Designing a minibinder against a Moraxella bovis DUF3168 domain-containing protein

Target, the DUF3168 domain-containing protein: MDNYFGVGLALTDLLKTLQHQGEPLFRRVDFLQSLNDVSEQRQITPACYVVYRGDTVGDTAGRGERVKVSQRYSVIIAISHSASQINAYDSVQVAGEIIPFVLRQLQGVKVVPYASPLKRVGSDVAGFSNAFSYYPFTFSTDITI

Starting binder: SKFMDLLKSEDGPEMTELFAQYQKSMGSGDKSIKKKLSKKQLKKLKKFIEEFLKEFEFAEANFSMLDDFFNN

Backbone model:
């Protein structure tokens, strides 16, 4: 493992490959430190953000030389409140098509060979601004460092 | 699923529009939509959003936010 955030980078690349009806599902996919880094003035939706949520240090591995770490990443789907032909999806289409599709692509997937399959972990809370809604889905994965 | 059934029902298009207005209202803090809707529409909208939250396994805090919106 050459990068502690290698799972986050690979997850971002995976989300960039997702398609709906032959077109990219997301107009933008970014790996961010925080949603605070999002410029809503320039936001293009549907967008997806990968945000690192921290780790939990677990048991030692090997002969005590390595440490098992559970990392958490949120996959955050952002949509516009505007229902227009310029925006690819409205809130209903996100709920009925985008969210189920993304969750099926991620649950149980090994994003990189050295990380455990993604497992959805609960307690996600939707966020709202004047112009956008944010639907987070948080996943856990284990790595050894 | 119950959410997908509601989405495909005759009420689906109306609930979609109202859900978008709920999202705007949550973001702005402007609850004027509650005064514009009938008791029947409010009940249907609350149920629609509840089924969305259940379908995608959102935390209980989201249900509390929903209840606060409709009760206040």
């Amino acid at each position: 493992m050459d990068n502690y955030f290698g799972v986050g980078l690979a997850l971002t690349d995976l989300l960039k490959t997702l398609q709906h009806q032959g077109e990219p599902l997301f107009r933008r996919v970014d790996f961010l430190q925080s949603l605070n880094d999002v410029s809503e003035q320039r936001q293009i939706t549907p967008a997806c953000y990968v945000v690192y949520r921290g780790d939990t240090v677990g048991d030692t591995a090997g002969r005590g030389e390595r440490v098992k770490v559970s990392q958490r990443y949120s996959v955050i789907i952002a949509i516009s409140h505007s229902a227009s032909q310029i925006n690819a999806y409205d809130s209903v289409q996100v709920a009925g098509e985008i969210i189920p599709f993304v969750l099926r692509q991620l649950q149980g997937v090994k994003v990189v060979p050295y990380a455990s399959p993604l497992k959805r972990v609960g307690s996600d809370v939707a966020g709202f601004s004047n112009a956008f809604s944010y639907y987070p889905f948080t996943f856990s994965t284990d790595i050894t460092i | 699923s119950k959410f997908m059934d509601l989405l495909k029902s005759e009420d689906g298009p109306e609930m979609t529009e109202l859900f978008a207005q709920y999202q705007k209202s949550m973001g702005s803090g402007d609850k004027s939509i509650k005064k514009k809707l009938s008791k029947k529409q409010l009940k249907k909208l609350k149920k629609f959003i509840e089924e969305f939250l259940k379908e995608f396994e959102f935390a209980e805090a989201n249900f509390s936010m929903l209840d606060d919106f409709f009760n206040n």

Every structure and outcome here is a computational prediction, not an assay result.

1. In the starting binder, T16 touches target V92, Q23 contacts H81 and F128 and hydrogen-bonds to Y135, and loop residue F58 rests against D124, Y135 and F137. How does the T16K, Q23L, F58G variant fare? It is predicted to fare far worse, with no reliable placement on the target. Glycine removes an entire ring from an aromatic patch, a plausible cause, though the substitutions cannot be separated.

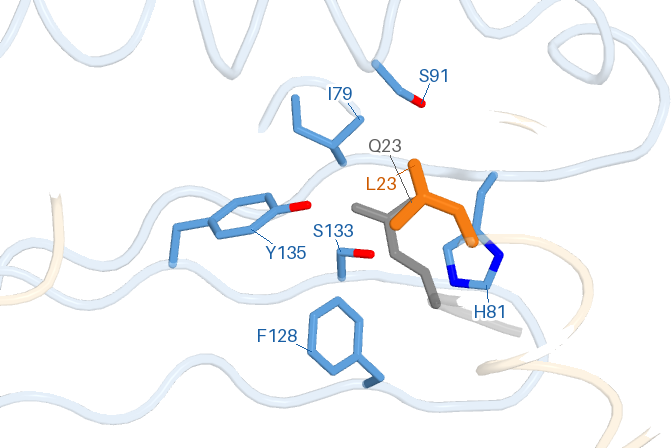
Q23L near target H81, F128 and Y135, with the old side chain gray, the new one orange and target residues blue. Each close-up shows one of several predicted models, with close polar atoms joined by dashes; the description keeps to bonds found in a majority of the models.

2. Binder F56 lies against target I99 and P100, N62 hydrogen-bonds to the D124 and A126 backbone, and Q23 bonds to Y135. Say we introduce Q23F, F56Y and N62D: gain, loss or no real change? No real change is predicted, so the starting binder remains the working design. Y56 adds contact with target L103 and a hydrogen bond to the A95 backbone, while F23 and D62 lose the bonds to Y135 and D124. These effects may cancel.

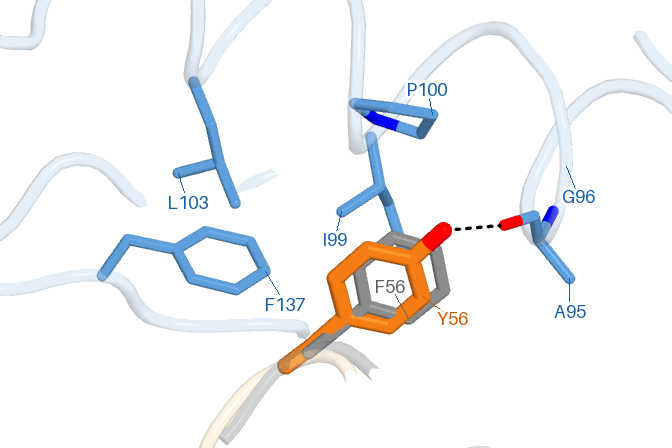
F56Y beside target A95, I99, P100 and L103.

3. Binder F52, in helix 4, covers target A95, I99 and Y135, while F56 meets I99 and Q23 meets F128. With Q23H, F52I and F56Y, does the binder hold on any differently? Yes, its predicted hold is far weaker, and its position is uncertain. Since F56Y was tolerated in trial 2, suspicion falls on H23 or the smaller, branched I52.

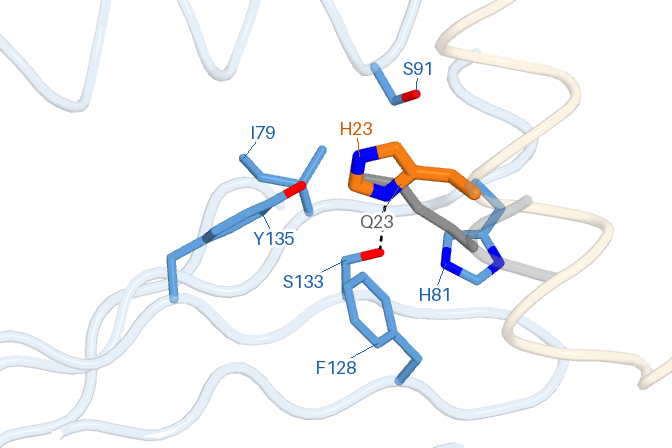
Q23H near target H81, F128 and Y135.

4. Binder M4 grazes target G96, while Q23 and F58 both reach Y135. True or false: M4Q, Q23L and F58G strengthen binding. False; predicted binding is much weaker, with no dependable docking. The Q23L and F58G pair recurs from trial 1, making it the likely problem.

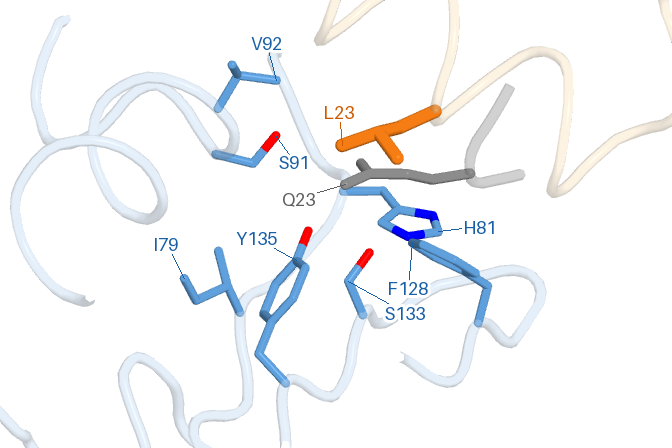
Q23L beside target H81, V92, F128 and Y135.

5. Binder M26 touches target F128, F56 touches I99 and P100, and F58 meets Y135 and F137. How does M26F, F56I, F58K compare with the working design? Far worse in the prediction, which finds no convincing complex. Two rings disappear, and lysine probably brings an unwelcome charge to a hydrophobic patch.

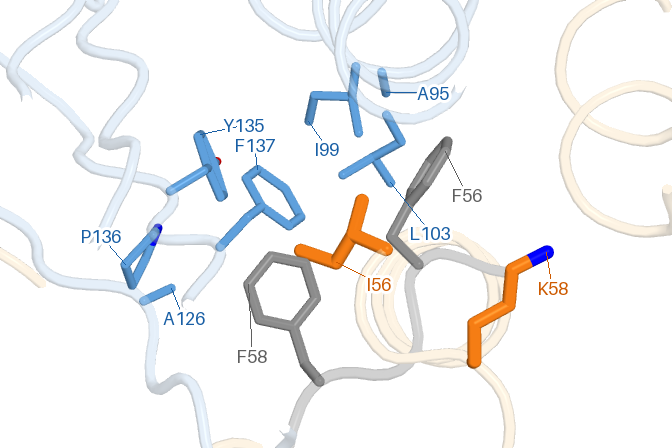
F56I and F58K, overlaid on the earlier pose, near target I99, Y135 and F137.

6. Binder A20 and E57 only brush target S91 and R120, respectively, while F52 contacts A95, I99 and Y135. Do A20H, F52W and E57G bring gain, loss or neither? A large predicted loss, with the binding mode unresolved. Tryptophan may be too bulky here, and glycine may loosen the loop.

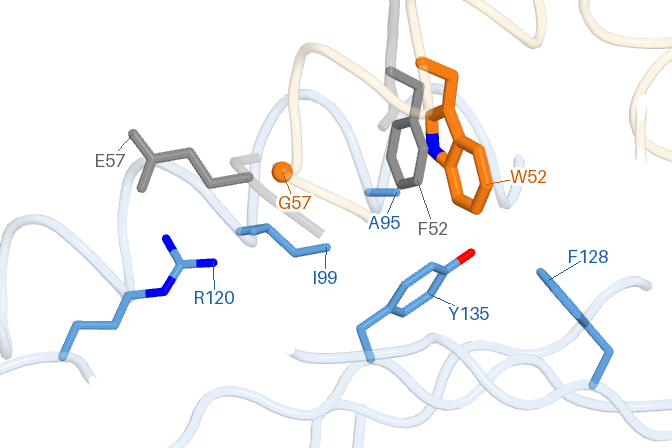
F52W and E57G near target A95, I99, R120 and Y135.

7. Binder Q23 contacts target H81, F128 and Y135, and M65 skims V125 and A126. Do Q23W and M65E alter the hold? Yes, the modelled hold improves, and this becomes the working design. W23 touches only target F128, which E65 also grazes. Binder F58 gains contact with A126, and A59 and A61 with V125, although N62 loses its bond to D124. Closer seating on this target loop may explain the gain, but neither substitution is tested alone.

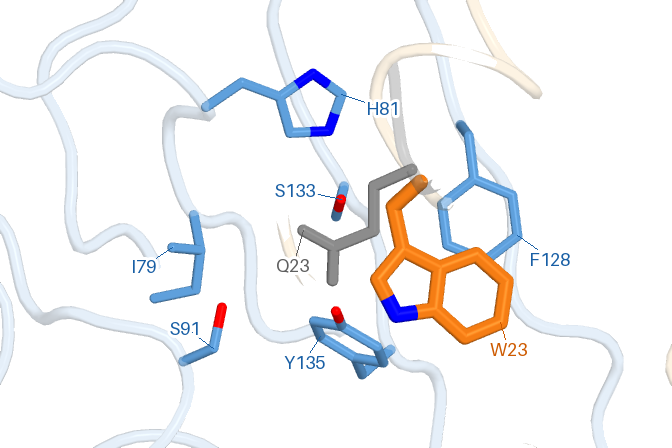
Q23W beside target H81, F128 and Y135.

8. Binder F52 now touches target I99 and Y135, while A59 sits against S123 and V125 and shares a backbone hydrogen bond with D124. True or false: F52W and A59K strengthen binding. False; computed binding falls sharply, and no clear pose emerges. Both add bulk, and where two backbones meet there may be little room for lysine.

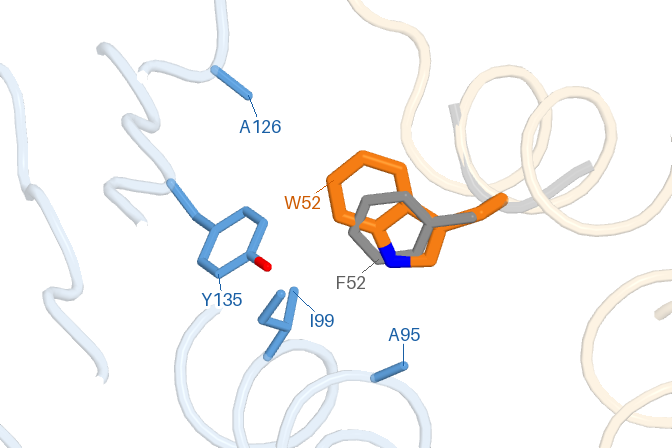
F52W, overlaid on the earlier pose, near target A95, I99 and Y135.

9. Binder K24 touches target H81, F56 spans I99, P100 and L103, and F58 contacts D124, A126, Y135 and F137. How does K24N, F56L, F58R fare? Much worse by prediction, without a trustworthy placement. Leucine stays hydrophobic but offers less surface, and arginine probably replaces the F58 ring poorly, even with acidic target D124 nearby.

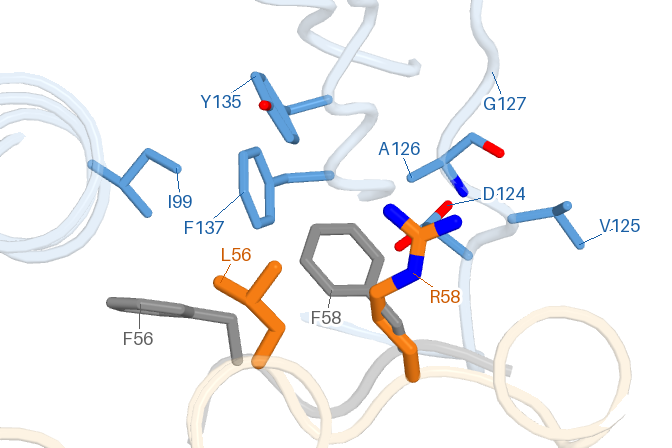
F56L and F58R, overlaid on the earlier pose, near target I99, D124, Y135 and F137.

10. Binder W23 leans on target F128, F56 on I99, P100 and L103, and F58 on Y135 and F137. Say we make W23Y, F56W and F58V: gain, loss or no change? A heavy loss is predicted, and the docking is uncertain. All three remain largely nonpolar, suggesting that size and shape matter too.

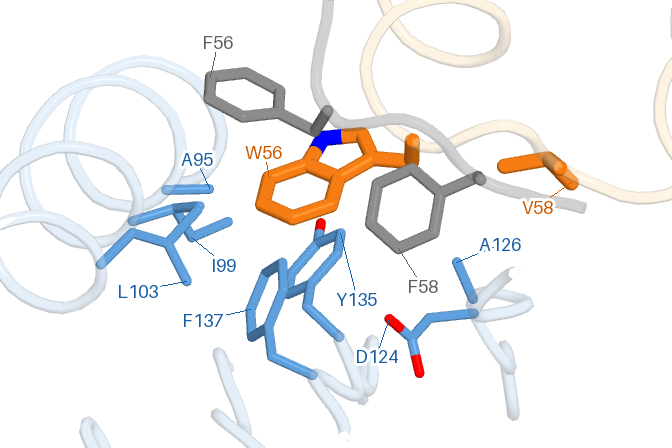
F56W and F58V near target I99, L103, Y135 and F137.

11. Again binder W23 touches target F128, and F58 reaches D124, A126, Y135 and F137. With W23L and F58L, does the hold change? Yes, it is predicted to weaken greatly. L23 contacts target H81 and F128, but L58 keeps only D124 and F137, and binder F52 loses I99. Binder E17 also approaches the like-charged target D90. A new salt bridge from binder E57 to target R120 apparently cannot make up for this.

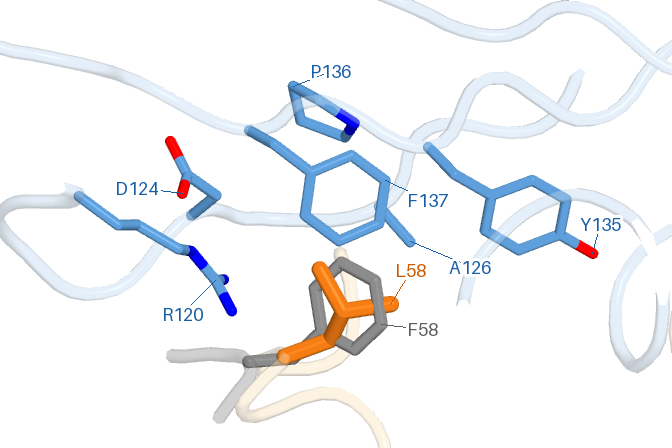
F58L beside target D124, A126, Y135 and F137.

12. Binder L7 has no steady target contact, while W23 and M26 both touch target F128. True or false: L7M, W23Q and M26A strengthen binding. True, predicted binding improves, and all three enter the working design. M7 reaches target V92 and G96, the restored Q23 regains its hydrogen bond to Y135, and A26 still touches F128. These contacts plausibly outweigh the one lost between binder A61 and target V125, though the credit cannot be divided.

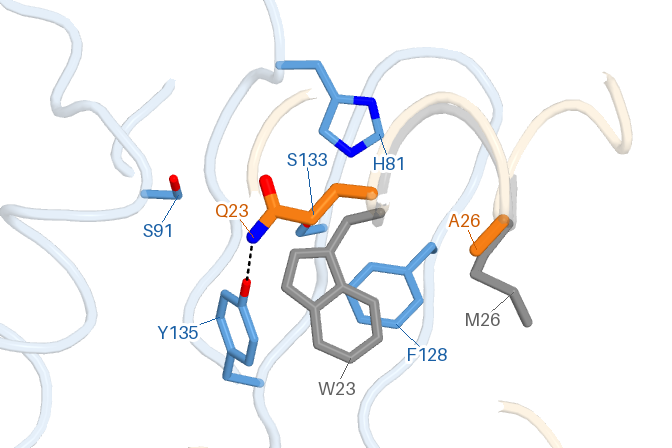
W23Q and M26A near target H81, F128 and Y135.

13. Binder A26 touches target F128, E57 lightly meets R120, S123 and D124, and E65 has no lasting contact. How does A26N, E57I, E65D compare? It is expected to fare far worse, with no credible pose. Isoleucine removes a negative charge near target R120, and polar asparagine may suit F128 poorly.

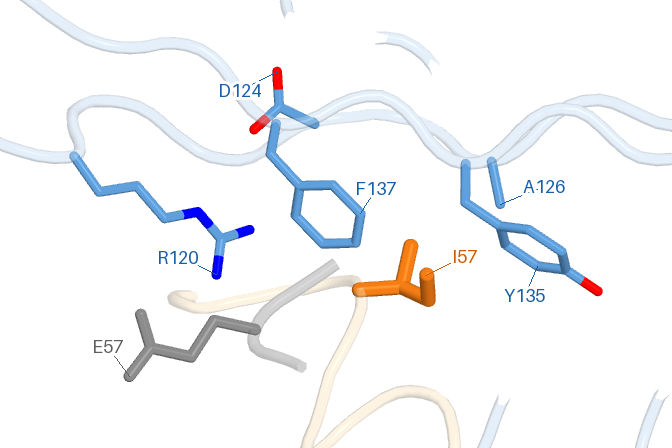
E57I, overlaid on the earlier pose, near target R120 and D124.

14. Binder M4 rests on target G96, while I33 and K40 make no steady target contact. Do M4K, I33M and K40E give gain, loss or no change? A predicted gain, and the working design takes all three. None of the new residues consistently touches the target, so their contacts do not explain the result.

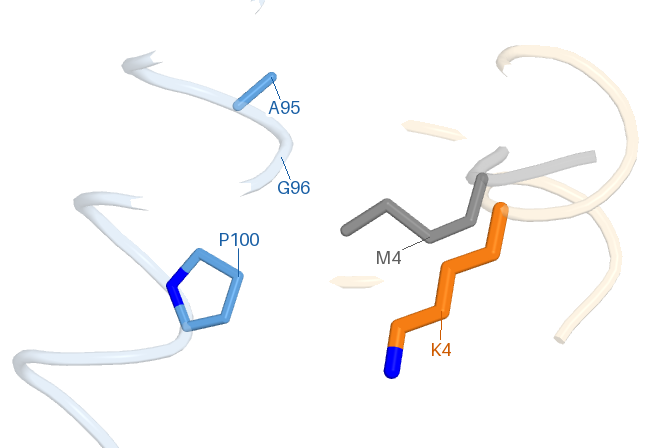
M4K near target A95, G96 and P100.

15. Binder F3 touches target A95, K24 touches H81, and F58 lies against Y135 and F137. Do F3Y, K24M and F58E change the hold? Yes, the computed hold drops steeply, leaving the pose in doubt. Glutamate gives up the ring and would put a negative charge near target D124, a likely penalty.

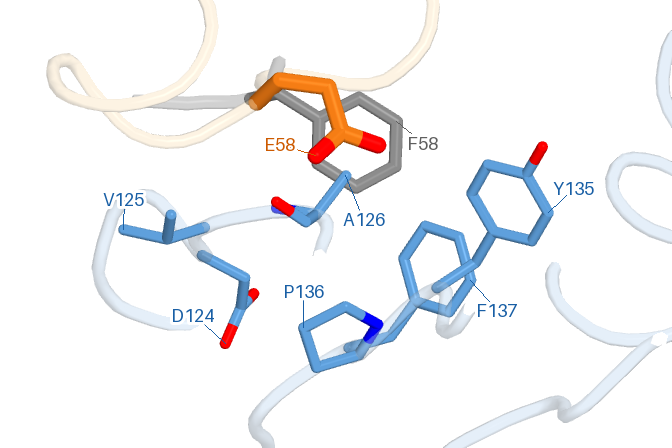
F58E, overlaid on the earlier pose, near target D124, Y135 and F137.

16. Binder K24 meets target H81, S28 grazes S129 and N130, and F56 covers I99, P100 and L103. True or false: K24L, S28H and F56D strengthen binding. False; modelled binding is far weaker, with no settled placement. Burying a short, charged aspartate against three nonpolar residues is probably costly.

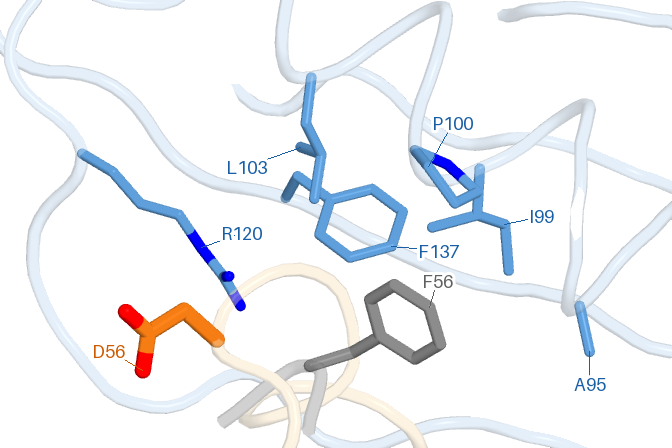
F56D, overlaid on the earlier pose, near target I99, P100 and L103.

17. Binder G27 skims target F128, S129 and N130, while F52 and F56 share target I99. How does G27N, F52I, F56R fare? Far worse in the prediction, which cannot place it reliably. Removing both rings from helix 4 likely dismantles its hydrophobic contact with the target helix.

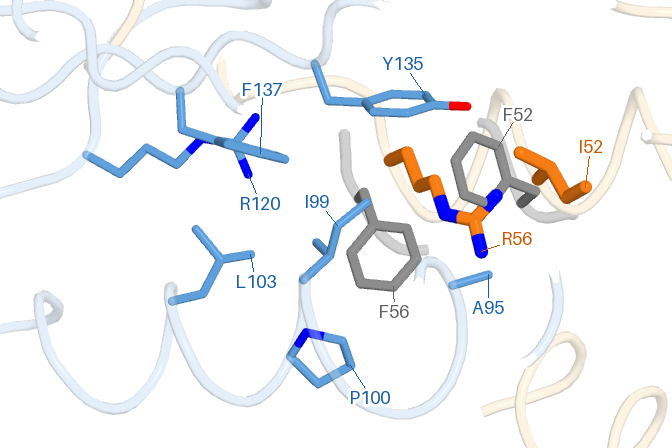
F56R and F52I, overlaid on the earlier pose, near target A95, I99, P100 and Y135.

18. Binder F3 and F52 both touch target A95, and E57 now forms a salt bridge with target R120. Say we introduce F3L, F52M and E57R: gain, loss or neither? A large predicted loss, with no well-defined complex. Arginine would turn attraction to R120 into repulsion, and the two lost rings may add to the cost.

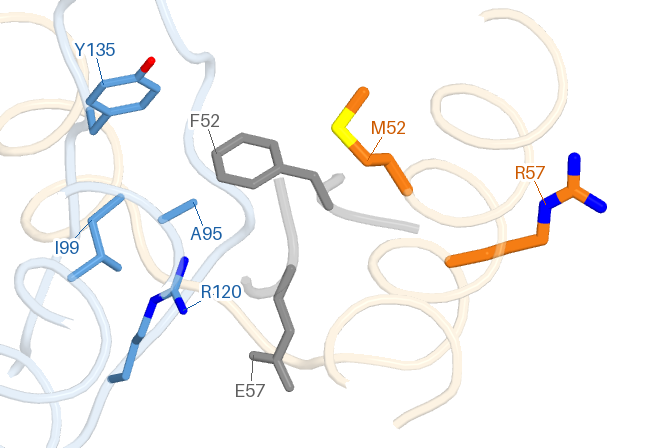
E57R and F52M, overlaid on the earlier pose, near target A95, I99, R120 and Y135.

19. Binder S28 brushes target S129 and N130, E57 pairs with R120, and E65 grazes F128. With S28E, E57Q and E65F, is the hold any different? Yes, it is predicted to be much weaker, and the pose is unreliable. Glutamine keeps glutamate's size but not its charge, which points to the salt bridge, although the other substitutions may contribute.

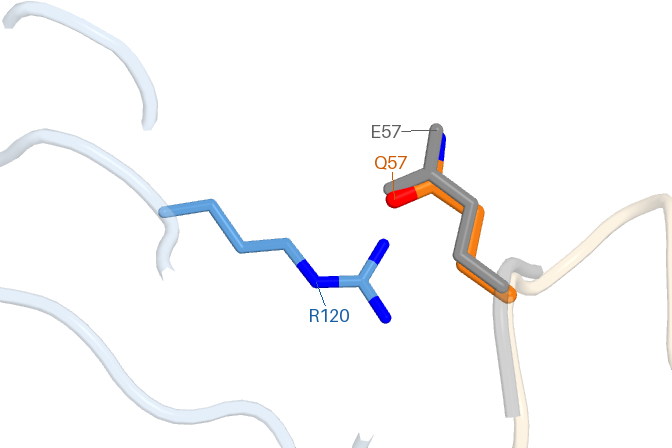
E57Q beside target R120.

The best design overall comes from trial 14 and is predicted to bind far better than the starting binder, with a confidently modelled interface. It carries M4K, L7M, M26A, I33M, K40E and M65E, with position 23 back to glutamine.

Final binder: SKFKDLMKSEDGPEMTELFAQYQKSAGSGDKSMKKKLSKEQLKKLKKFIEEFLKEFEFAEANFSELDDFFNN

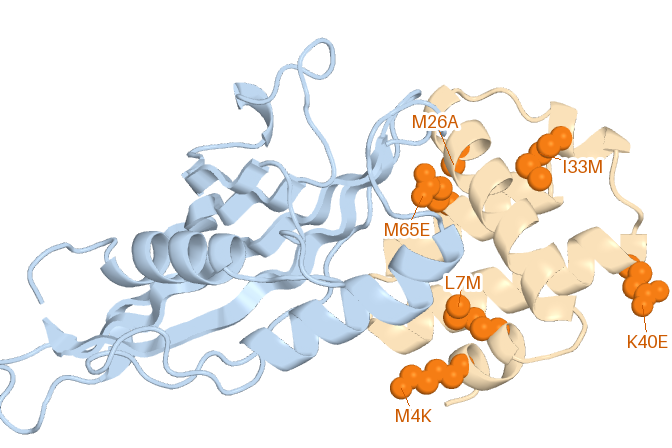
The final complex, with the target pale blue, the binder pale orange and side chains that differ from the start as orange spheres.

The predictions favor an aromatic core on the binder: F52 against target A95, I99 and Y135, F56 against I99, P100 and L103, and F58 against A126, Y135 and F137. Every variant replacing F52 or F58 fares far worse, and only tyrosine is tolerated as a replacement at 56. Because substitutions always come in groups, these preferences are inferences.

Around that core, the predictions favor acidic E57 opposite target R120, a small A59 whose backbone bonds to D124, and N62 bonding to the A126 backbone. Binder position 23, beside target F128, is more permissive: glutamine supplies a hydrogen bond to Y135, but phenylalanine and tryptophan also appear in tolerated or improved variants. Nonpolar F3, M7 and A26 cover target A95, V92 and F128, respectively, while T16 and K24 touch V92 and H81. The changes to avoid, as modelled, are charged or aliphatic replacements for the three core rings, tryptophan at 52 or 56, and loss of the negative charge at 57.